A minibinder for the Escherichia coli ISAs1 family transposase

This site on the ISAs1 family transposase of Escherichia coli posed a problem of mixed chemistry. Its helices presented aliphatic and aromatic side chains alongside a histidine, a loop glutamate and exposed backbone. A binder had to cover the oily surface without depriving those polar groups of partners.

Target sequence: MELKKLMEHISIIPDYRQPWKVEHKLSDILLLTICAVISGAEGWEDIENFGETHLDFLKQYGDFENGIPVHDTIARVVSCISPAKFHECFINWMRDCHS

The starting design was an 83-residue minibinder: QLFFLLNNKKNAMVALKVADYRFLLLMGKLGKVSISVLEKKLEDVEKFIDKKLSPKEAEKMKKKLRKEFEKVKKEIEKRAAAQ

The predicted pose of the binder on its target:
């Protein structure tokens, strides 16, 4: 499984926010969320805690110079994503990783 | 942890299918996905799990996912009642 390929797929999802105002890109927030969920996170606080515990790992793939976003920020940003669009990107990534 | 899960070829596709469903549960908590859709998709994931895992492993995973779904269902119902 290649997380580098995951970043390529999720980077297609547009970020509604103004880029100069954000501490964390949408793709970095999605990277954090996806990795946490694969590891068993069940809620937004779990995702934040996962990020704090695995910061060095996440820095290999995303920009976390500003640390880990608070869980309310994670939830708010993710709420603006279409579930269908996310599912499409995730399935395409799984196919890229297949055998 | 994450690296170990993704490198376990035996269960890699199951782990990813489960992760896809868990993300859908998170979207449900945000009000973006209905309970009926969450339940229907759970059934699909459960069938996939049954095909790929041993009966013991499959029952363990399905029990865990069903618990997760029920928690999210209660949260959605509670939010709807408050509005």
């Amino acid at each position: 499984m290649e997380l580098k390929k995951l970043m390529e797929h999720i980077s297609i999802i547009p970020d509604y926010r103004q880029p100069w105002k954000v501490e964390h890109k949408l793709s970095d927030i999605l990277l954090l969320t996806i990795c946490a969920v694969i590891s068993g996170a069940e809620g937004w606080e779990d995702i934040e805690n996962f990020g704090e515990t695995h910061l060095d790992f996440l820095k290999q793939y995303g920009d976390f110079e500003n640390g880990i976003p608070v869980h309310d920020t994670i939830a708010r940003v993710v709420s603006c994503i279409s579930p269908a669009k996310f599912h499409e990107c995730f399935i395409n990534w799984m196919r890229d990783c297949h055998s | 942890q994450l690296f170990f899960l993704l490198n376990n070829k035996k269960n890699a596709m199951v782990a990813l299918k489960v992760a896809d469903y868990r993300f859908l549960l998170l979207m449900g908590k945000l009000g973006k996905v209905s309970i009926s859709v969450l339940e229907k998709k759970l059934e699909d994931v459960e069938k996939f799990i049954d095909k790929k895992l041993s009966p013991k492993e499959a029952e363990k995973m399905k029990k865990k996912l069903r618990k997760e779904f029920e928690k999210v269902k209660k949260e959605i119902e509670k939010r709807a009642a408050a509005q």

All structures and binding outcomes here were predicted, not measured. At each step a script made one swap in the best design so far, and only improvements were carried forward.

Step 1. What Leu2His did to predicted binding, relative to the starting design, was reduce it. Leu2, in the binder's opening loop, had rested against target Cys35 and Phe57, whereas histidine found no steady partner. A polar ring was probably a poor substitute for leucine on this oily patch.

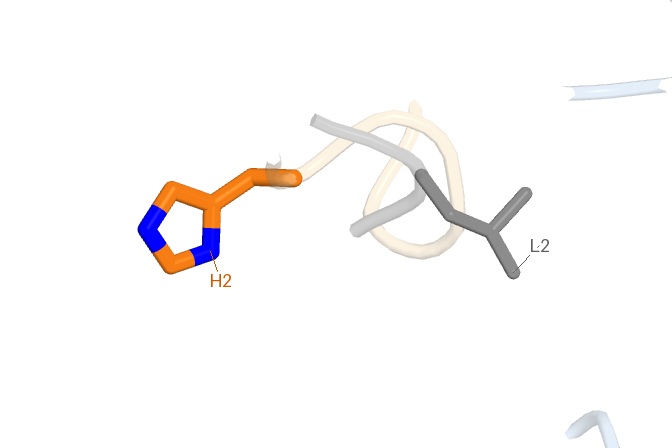
Leu2His is shown with the old binder laid onto the new pose, the old side chain gray and the new one orange; target residues, blue in close-ups, are too distant to be drawn here. In every panel, a dashed line is a polar contact in that particular model; the discussion ignores those that don't recur across predictions.

Step 2. There was reason to expect that Asp20Asn made binding weaker. In binder helix 1, both side chains hydrogen-bonded to target His87 and lay against Phe90, so the contacts did not explain the loss. Because asparagine is similar in shape but neutral, the negative charge may have mattered.

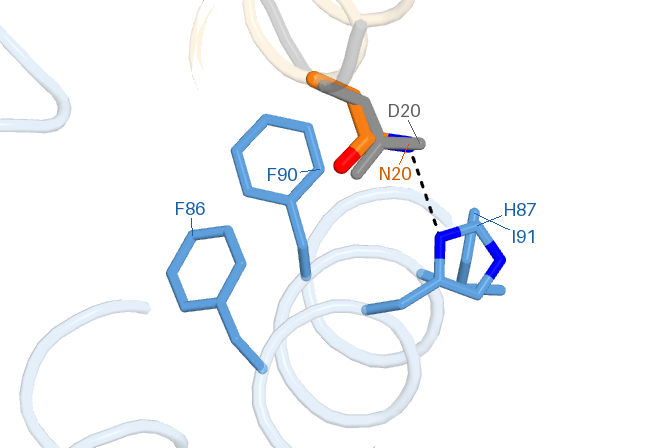
Asp20Asn is shown with target Phe86, His87, Phe90 and Ile91.

Step 3. Val33Phe against the best design so far gave a large predicted advantage to the existing design. Val33, in the loop after binder helix 1, had touched target Pro83. The phenylalanine variant could not be placed with confidence, so crowding by the larger ring was only a possible cause.

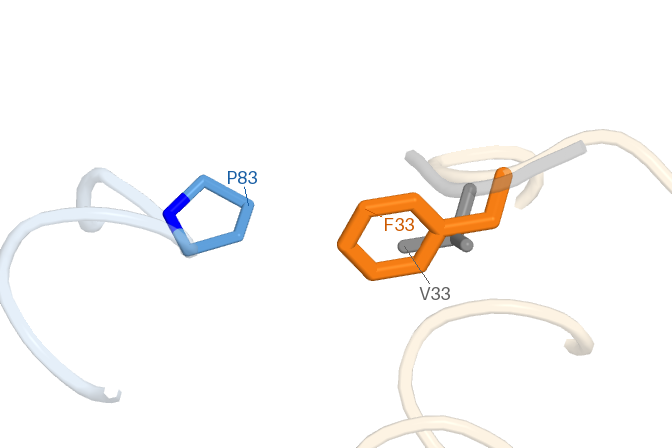
Val33Phe is shown beside target Pro83.

Step 4. The computed change in binding for Lys29His was a decrease. Lys29, late in binder helix 1, had hydrogen-bonded to the backbone of target Glu42, while histidine only grazed Trp44. Binder Met27 and Leu30 also lost contact with target Ile81 and Val78, respectively. Histidine probably lacked the reach to maintain the hydrogen bond.

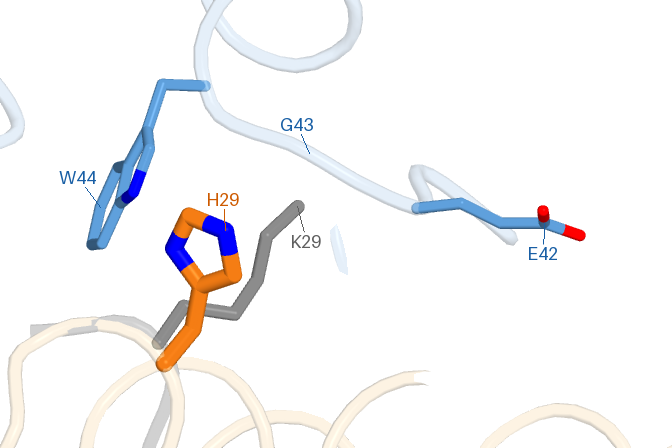
Lys29His is shown with target Glu42, Gly43 and Trp44.

Step 5. It seemed from the prediction that the Lys71Met variant bound less strongly than the best design so far. Lys71, in binder helix 3, had formed a salt bridge with target Glu42, and neutral methionine made no lasting contact. The lysine's charge may also have eased repulsion between that glutamate and binder Glu68.

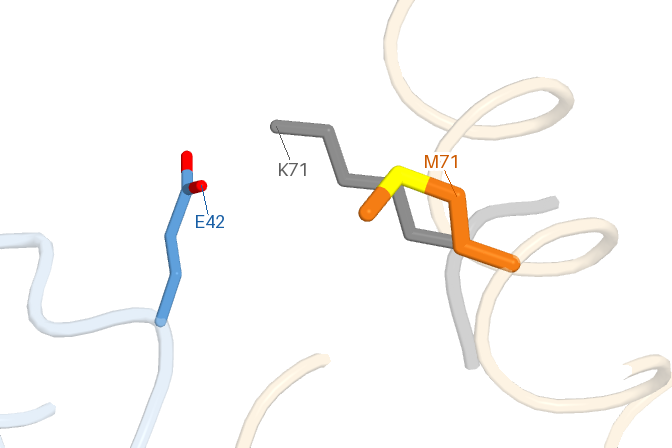
Lys71Met is shown beside target Glu42.

Step 6. Modelling said that Phe23Ile left the interface about as strong as before, so Phe23 stayed. From binder helix 1, the ring had contacted target Thr33, Val78 and Phe86; isoleucine met Ile34, Val37 and Phe86. The salt bridge from binder Lys71 was among the contacts lost elsewhere. The tie suggested that position 23 did not require an aromatic ring.

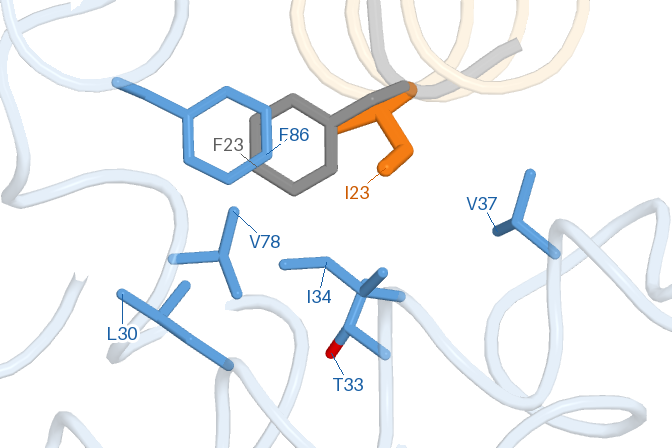
Phe23Ile is shown with target Leu30, Thr33, Ile34, Val37, Val78 and Phe86.

Step 7. The effect of Leu30Phe on predicted binding was to reduce it. Leu30, at the end of binder helix 1, had nestled among target Trp44, Ala75, Val78 and Ser79. Phenylalanine kept all but Val78, while binder Met13 left target Met94 and the Lys71 salt bridge disappeared. The bulkier ring may have nudged the binder out of position.

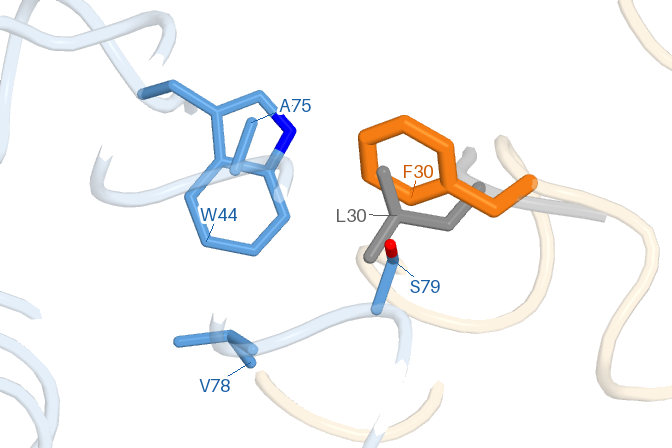
Leu30Phe is shown with target Trp44, Ala75, Val78 and Ser79.

Step 8. Met27Ile could be expected to make binding much weaker. Met27, in binder helix 1, had lain across target Val78, Ile81 and Pro83, but isoleucine merely brushed Trp44 and Pro83. Binder Leu30 also lost target Val78, and binder Val33 lost Pro83. A shorter chain that branches near the backbone apparently could not follow the same surface.

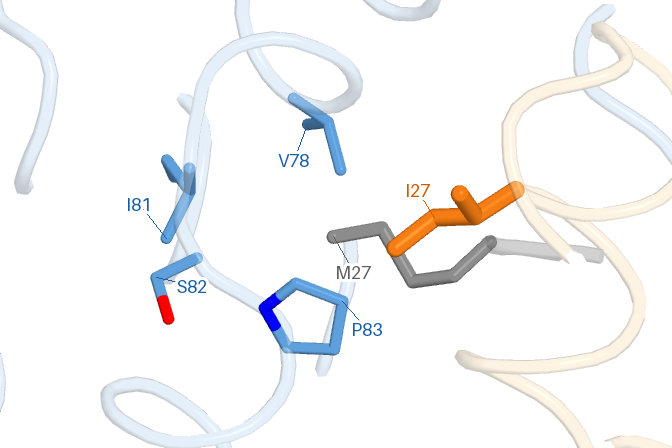
Met27Ile is shown with target Val78, Ile81, Ser82 and Pro83.

Step 9. Leu16Ile against the best design so far gave the predicted advantage to the variant, and the swap was carried forward. Leu16, in binder helix 1, had contacted target Trp93 and Met94, and isoleucine added Phe90. Binder Ala19 also reached Phe90, and binder Arg22 gained a hydrogen bond to the backbone of target Val37, although some contacts disappeared, including binder Lys29's hydrogen bond. Since these isomers are similarly oily, a better fit of shape was the likely cause.

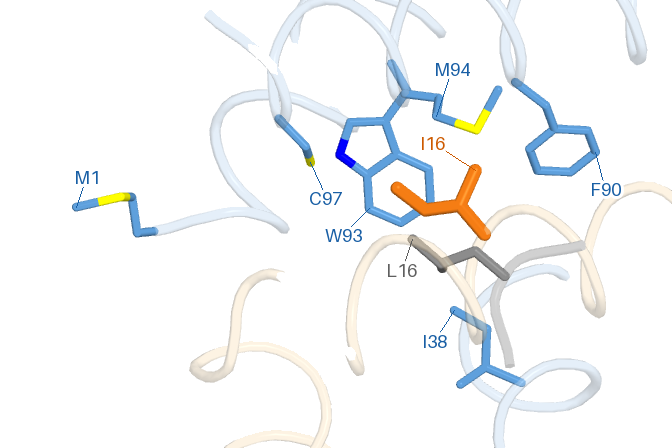
Leu16Ile is shown with target Met1, Ile38, Phe90, Trp93, Met94 and Cys97.

Step 10. For Leu26Phe, the computed change in binding was a decrease. Leu26, in binder helix 1, had sat against target Gly43 and Trp44. Phenylalanine kept these and added Val37, Glu42 and Ile47, and binder Lys29 regained its hydrogen bond. The contacts did not account for the loss: touching more of the target was no guarantee of a better fit.

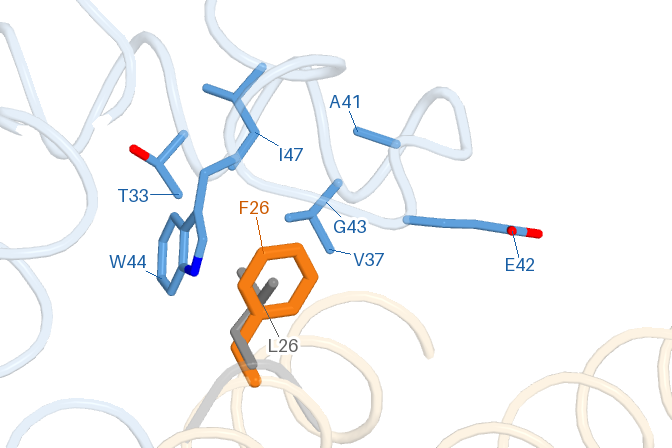
Leu26Phe is shown with target residues including Val37, Glu42, Gly43, Trp44 and Ile47.

Step 11. The Phe23Met variant appeared in the prediction to bind more strongly than the best design so far, and the swap was kept alongside Leu16Ile. By then, binder Phe23 had been resting only on target Phe86. Methionine reached Thr33, Val37, Phe86 and Phe90, while binder Leu6 and Met13 picked up target Trp93 and Met94, respectively. A flexible chain probably conformed to this hydrophobic surface better than a rigid ring or branched isoleucine, though isoleucine was tried in an earlier background.

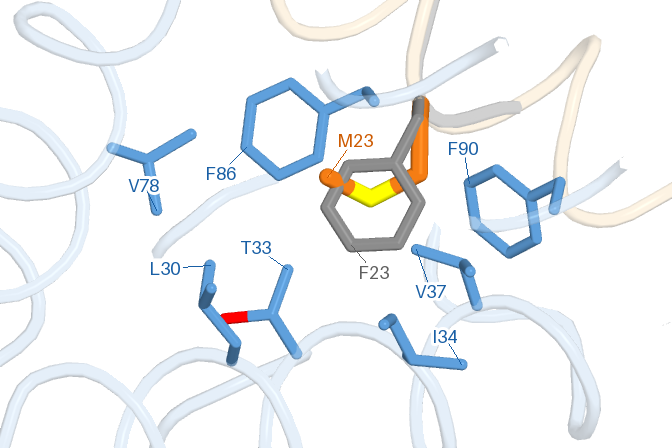
Phe23Met is shown with target residues including Thr33, Ile34, Val37, Phe86 and Phe90.

Step 12. Modelling said that Leu26Lys greatly weakened the interface. Leucine in binder helix 1 had covered target Gly43 and Trp44, and the lysine variant had no reliable placement. Burying a charge there was plausibly costly. Taken with the phenylalanine result, this pointed to a medium-sized nonpolar residue at position 26.

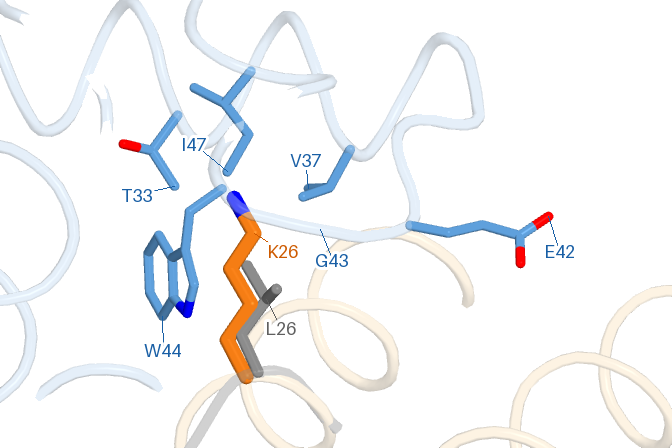
Leu26Lys is shown laid onto the earlier design's pose, with target Thr33, Val37, Glu42, Gly43, Trp44 and Ile47.

Step 13. What Ala15Val did to modelled binding was lower it. Ala15, in binder helix 1, had scarcely reached target Ile38. Valine made fuller contact with it, and binder Lys29's hydrogen bond returned, so the contacts left the loss unexplained. Valine's weaker tendency to form helices may have contributed.

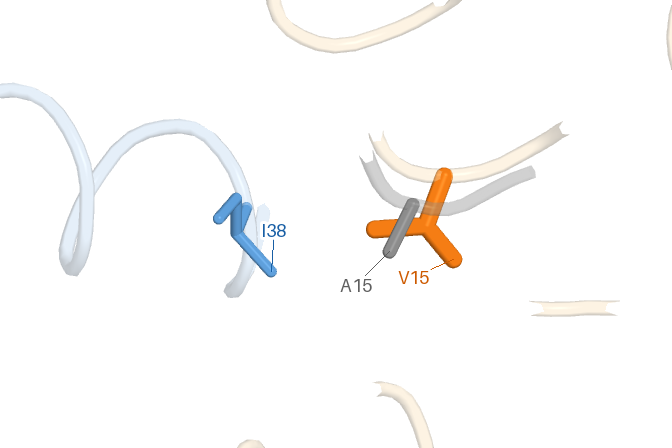
Ala15Val is shown beside target Ile38.

Step 14. There was reason to expect much weaker binding from Asp20Leu. Binder Asp20 had hydrogen-bonded to target His87 and rested against both it and Phe90, but the variant's position was uncertain. Leucine offers neither a charge nor a side-chain hydrogen bond, and extra oily surface apparently could not compensate.

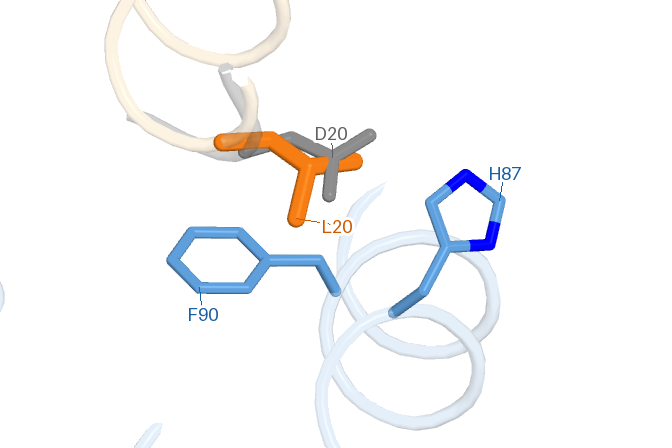
Asp20Leu is shown with target His87 and Phe90.

Step 15. Set against the best design so far, Ala19Ser was at a large predicted disadvantage. Ala19, in binder helix 1, had touched target Ile38 and Phe90, and serine retained only Phe90. Binder Ile16 lost target Trp93, and binder Arg22 lost its hydrogen bond, despite gains further along the helix. The added hydroxyl probably suited this tight, oily spot poorly.

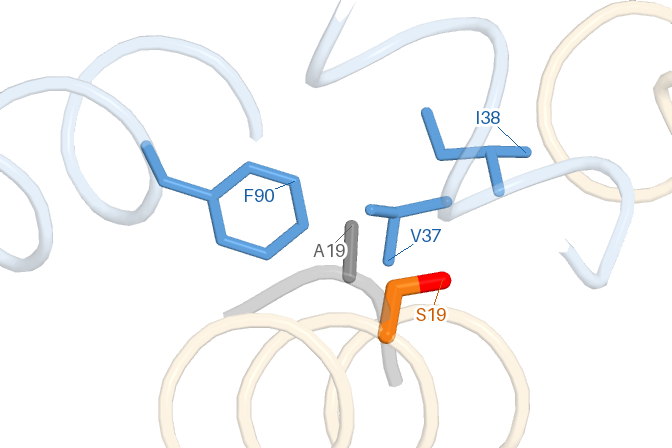
Ala19Ser is shown with target Val37, Ile38 and Phe90.

Step 16. The computed change in binding for Ala19Gly was an increase, and the swap joined Leu16Ile+Phe23Met. Where alanine had pressed on target Ile38 and Phe90, glycine only skimmed them and Val37. Its neighbours rearranged: binder Lys17 gained target Met94, binder Met23 traded Val37 for Ile34, and binder Leu26 traded Gly43 for Val37. Glycine usually destabilizes a helix, but removing the methyl group may have let this one settle better, consistent with the poor result for the larger serine.

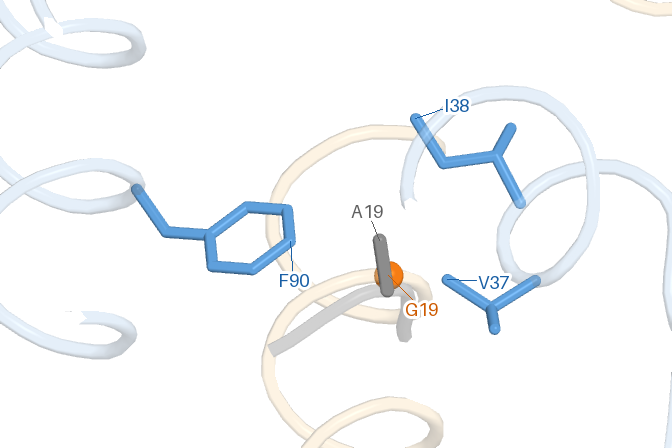
Ala19Gly is shown with target Val37, Ile38 and Phe90.

Step 17. It seemed from the prediction that the Asp20Phe variant bound far less strongly than the best design so far. Binder Asp20 had still engaged target His87 and Phe90, whereas the variant yielded no trustworthy arrangement. As with leucine, losing the carboxylate was the likely problem, even with aromatic neighbours available.

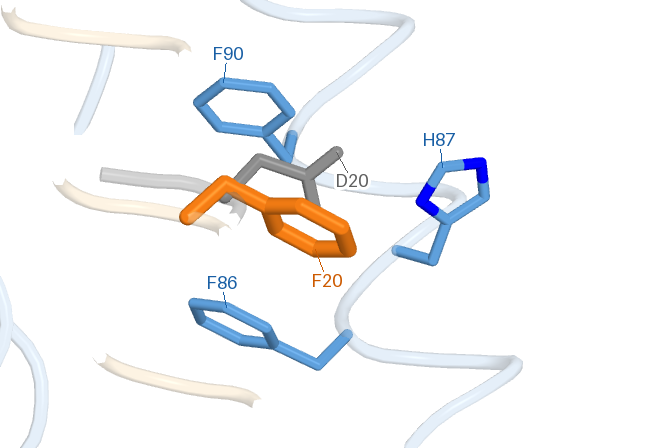
Asp20Phe is shown with target Phe86, His87 and Phe90.

Step 18. Modelling said that Asp20Lys weakened the interface severely. Like aspartate, lysine hydrogen-bonded to target His87 and touched Phe90, but Lys41 in binder helix 2 lost its own hydrogen bond to His87. Reversing the charge may have repelled Lys41. A preference for negative charge at position 20 would fit all the replacements tried there.

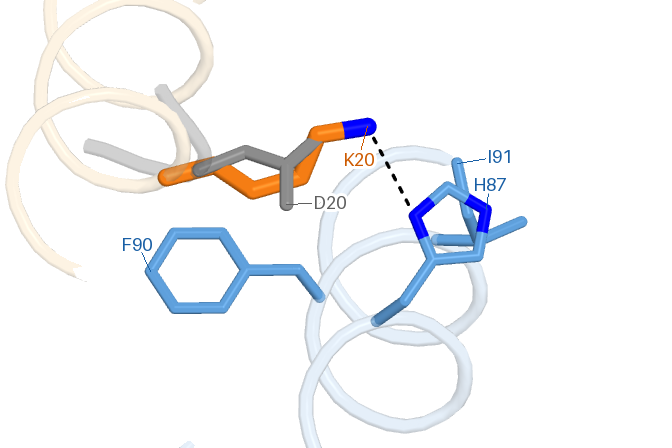
Asp20Lys is shown with target His87, Phe90 and Ile91.

The best design overall was Leu16Ile+Ala19Gly+Phe23Met. It was predicted to bind far better than the start, and its interface was modelled with confidence.

Final sequence: QLFFLLNNKKNAMVAIKVGDYRMLLLMGKLGKVSISVLEKKLEDVEKFIDKKLSPKEAEKMKKKLRKEFEKVKKEIEKRAAAQ

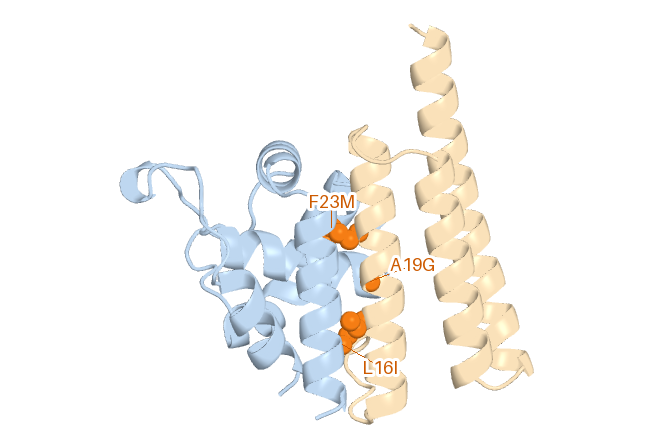
The whole final complex is shown with the target pale blue, the binder pale orange and the changed residues of Leu16Ile+Ala19Gly+Phe23Met as orange spheres.

The predictions favored an interface carried by binder helix 1, with nonpolar side chains matched to the local shape. They preferred isoleucine at 16 against target Phe90, Trp93 and Met94, and glycine at 19, where space appeared tight. Flexible methionine suited both 23, against target Thr33, Ile34, Phe86 and Phe90, and 27, against Pro83 and Phe86. Leucines at 26 and 30 covered target Trp44, and a compact valine at loop position 33 met Pro83.

Among polar residues, the predictions favored aspartate at binder position 20 facing target His87, with lysines at 29 and 71 for the backbone and carboxylate of target Glu42. Binder Arg22, Lys32 and Lys41 also made hydrogen bonds but were never varied. The changes to avoid, on this computed evidence, were phenylalanine at binder positions 26, 30 or 33, branching near the backbone at 15 or 27, polar or charged replacements at 2, 19 or 26, and any removal or reversal of the charge at 20.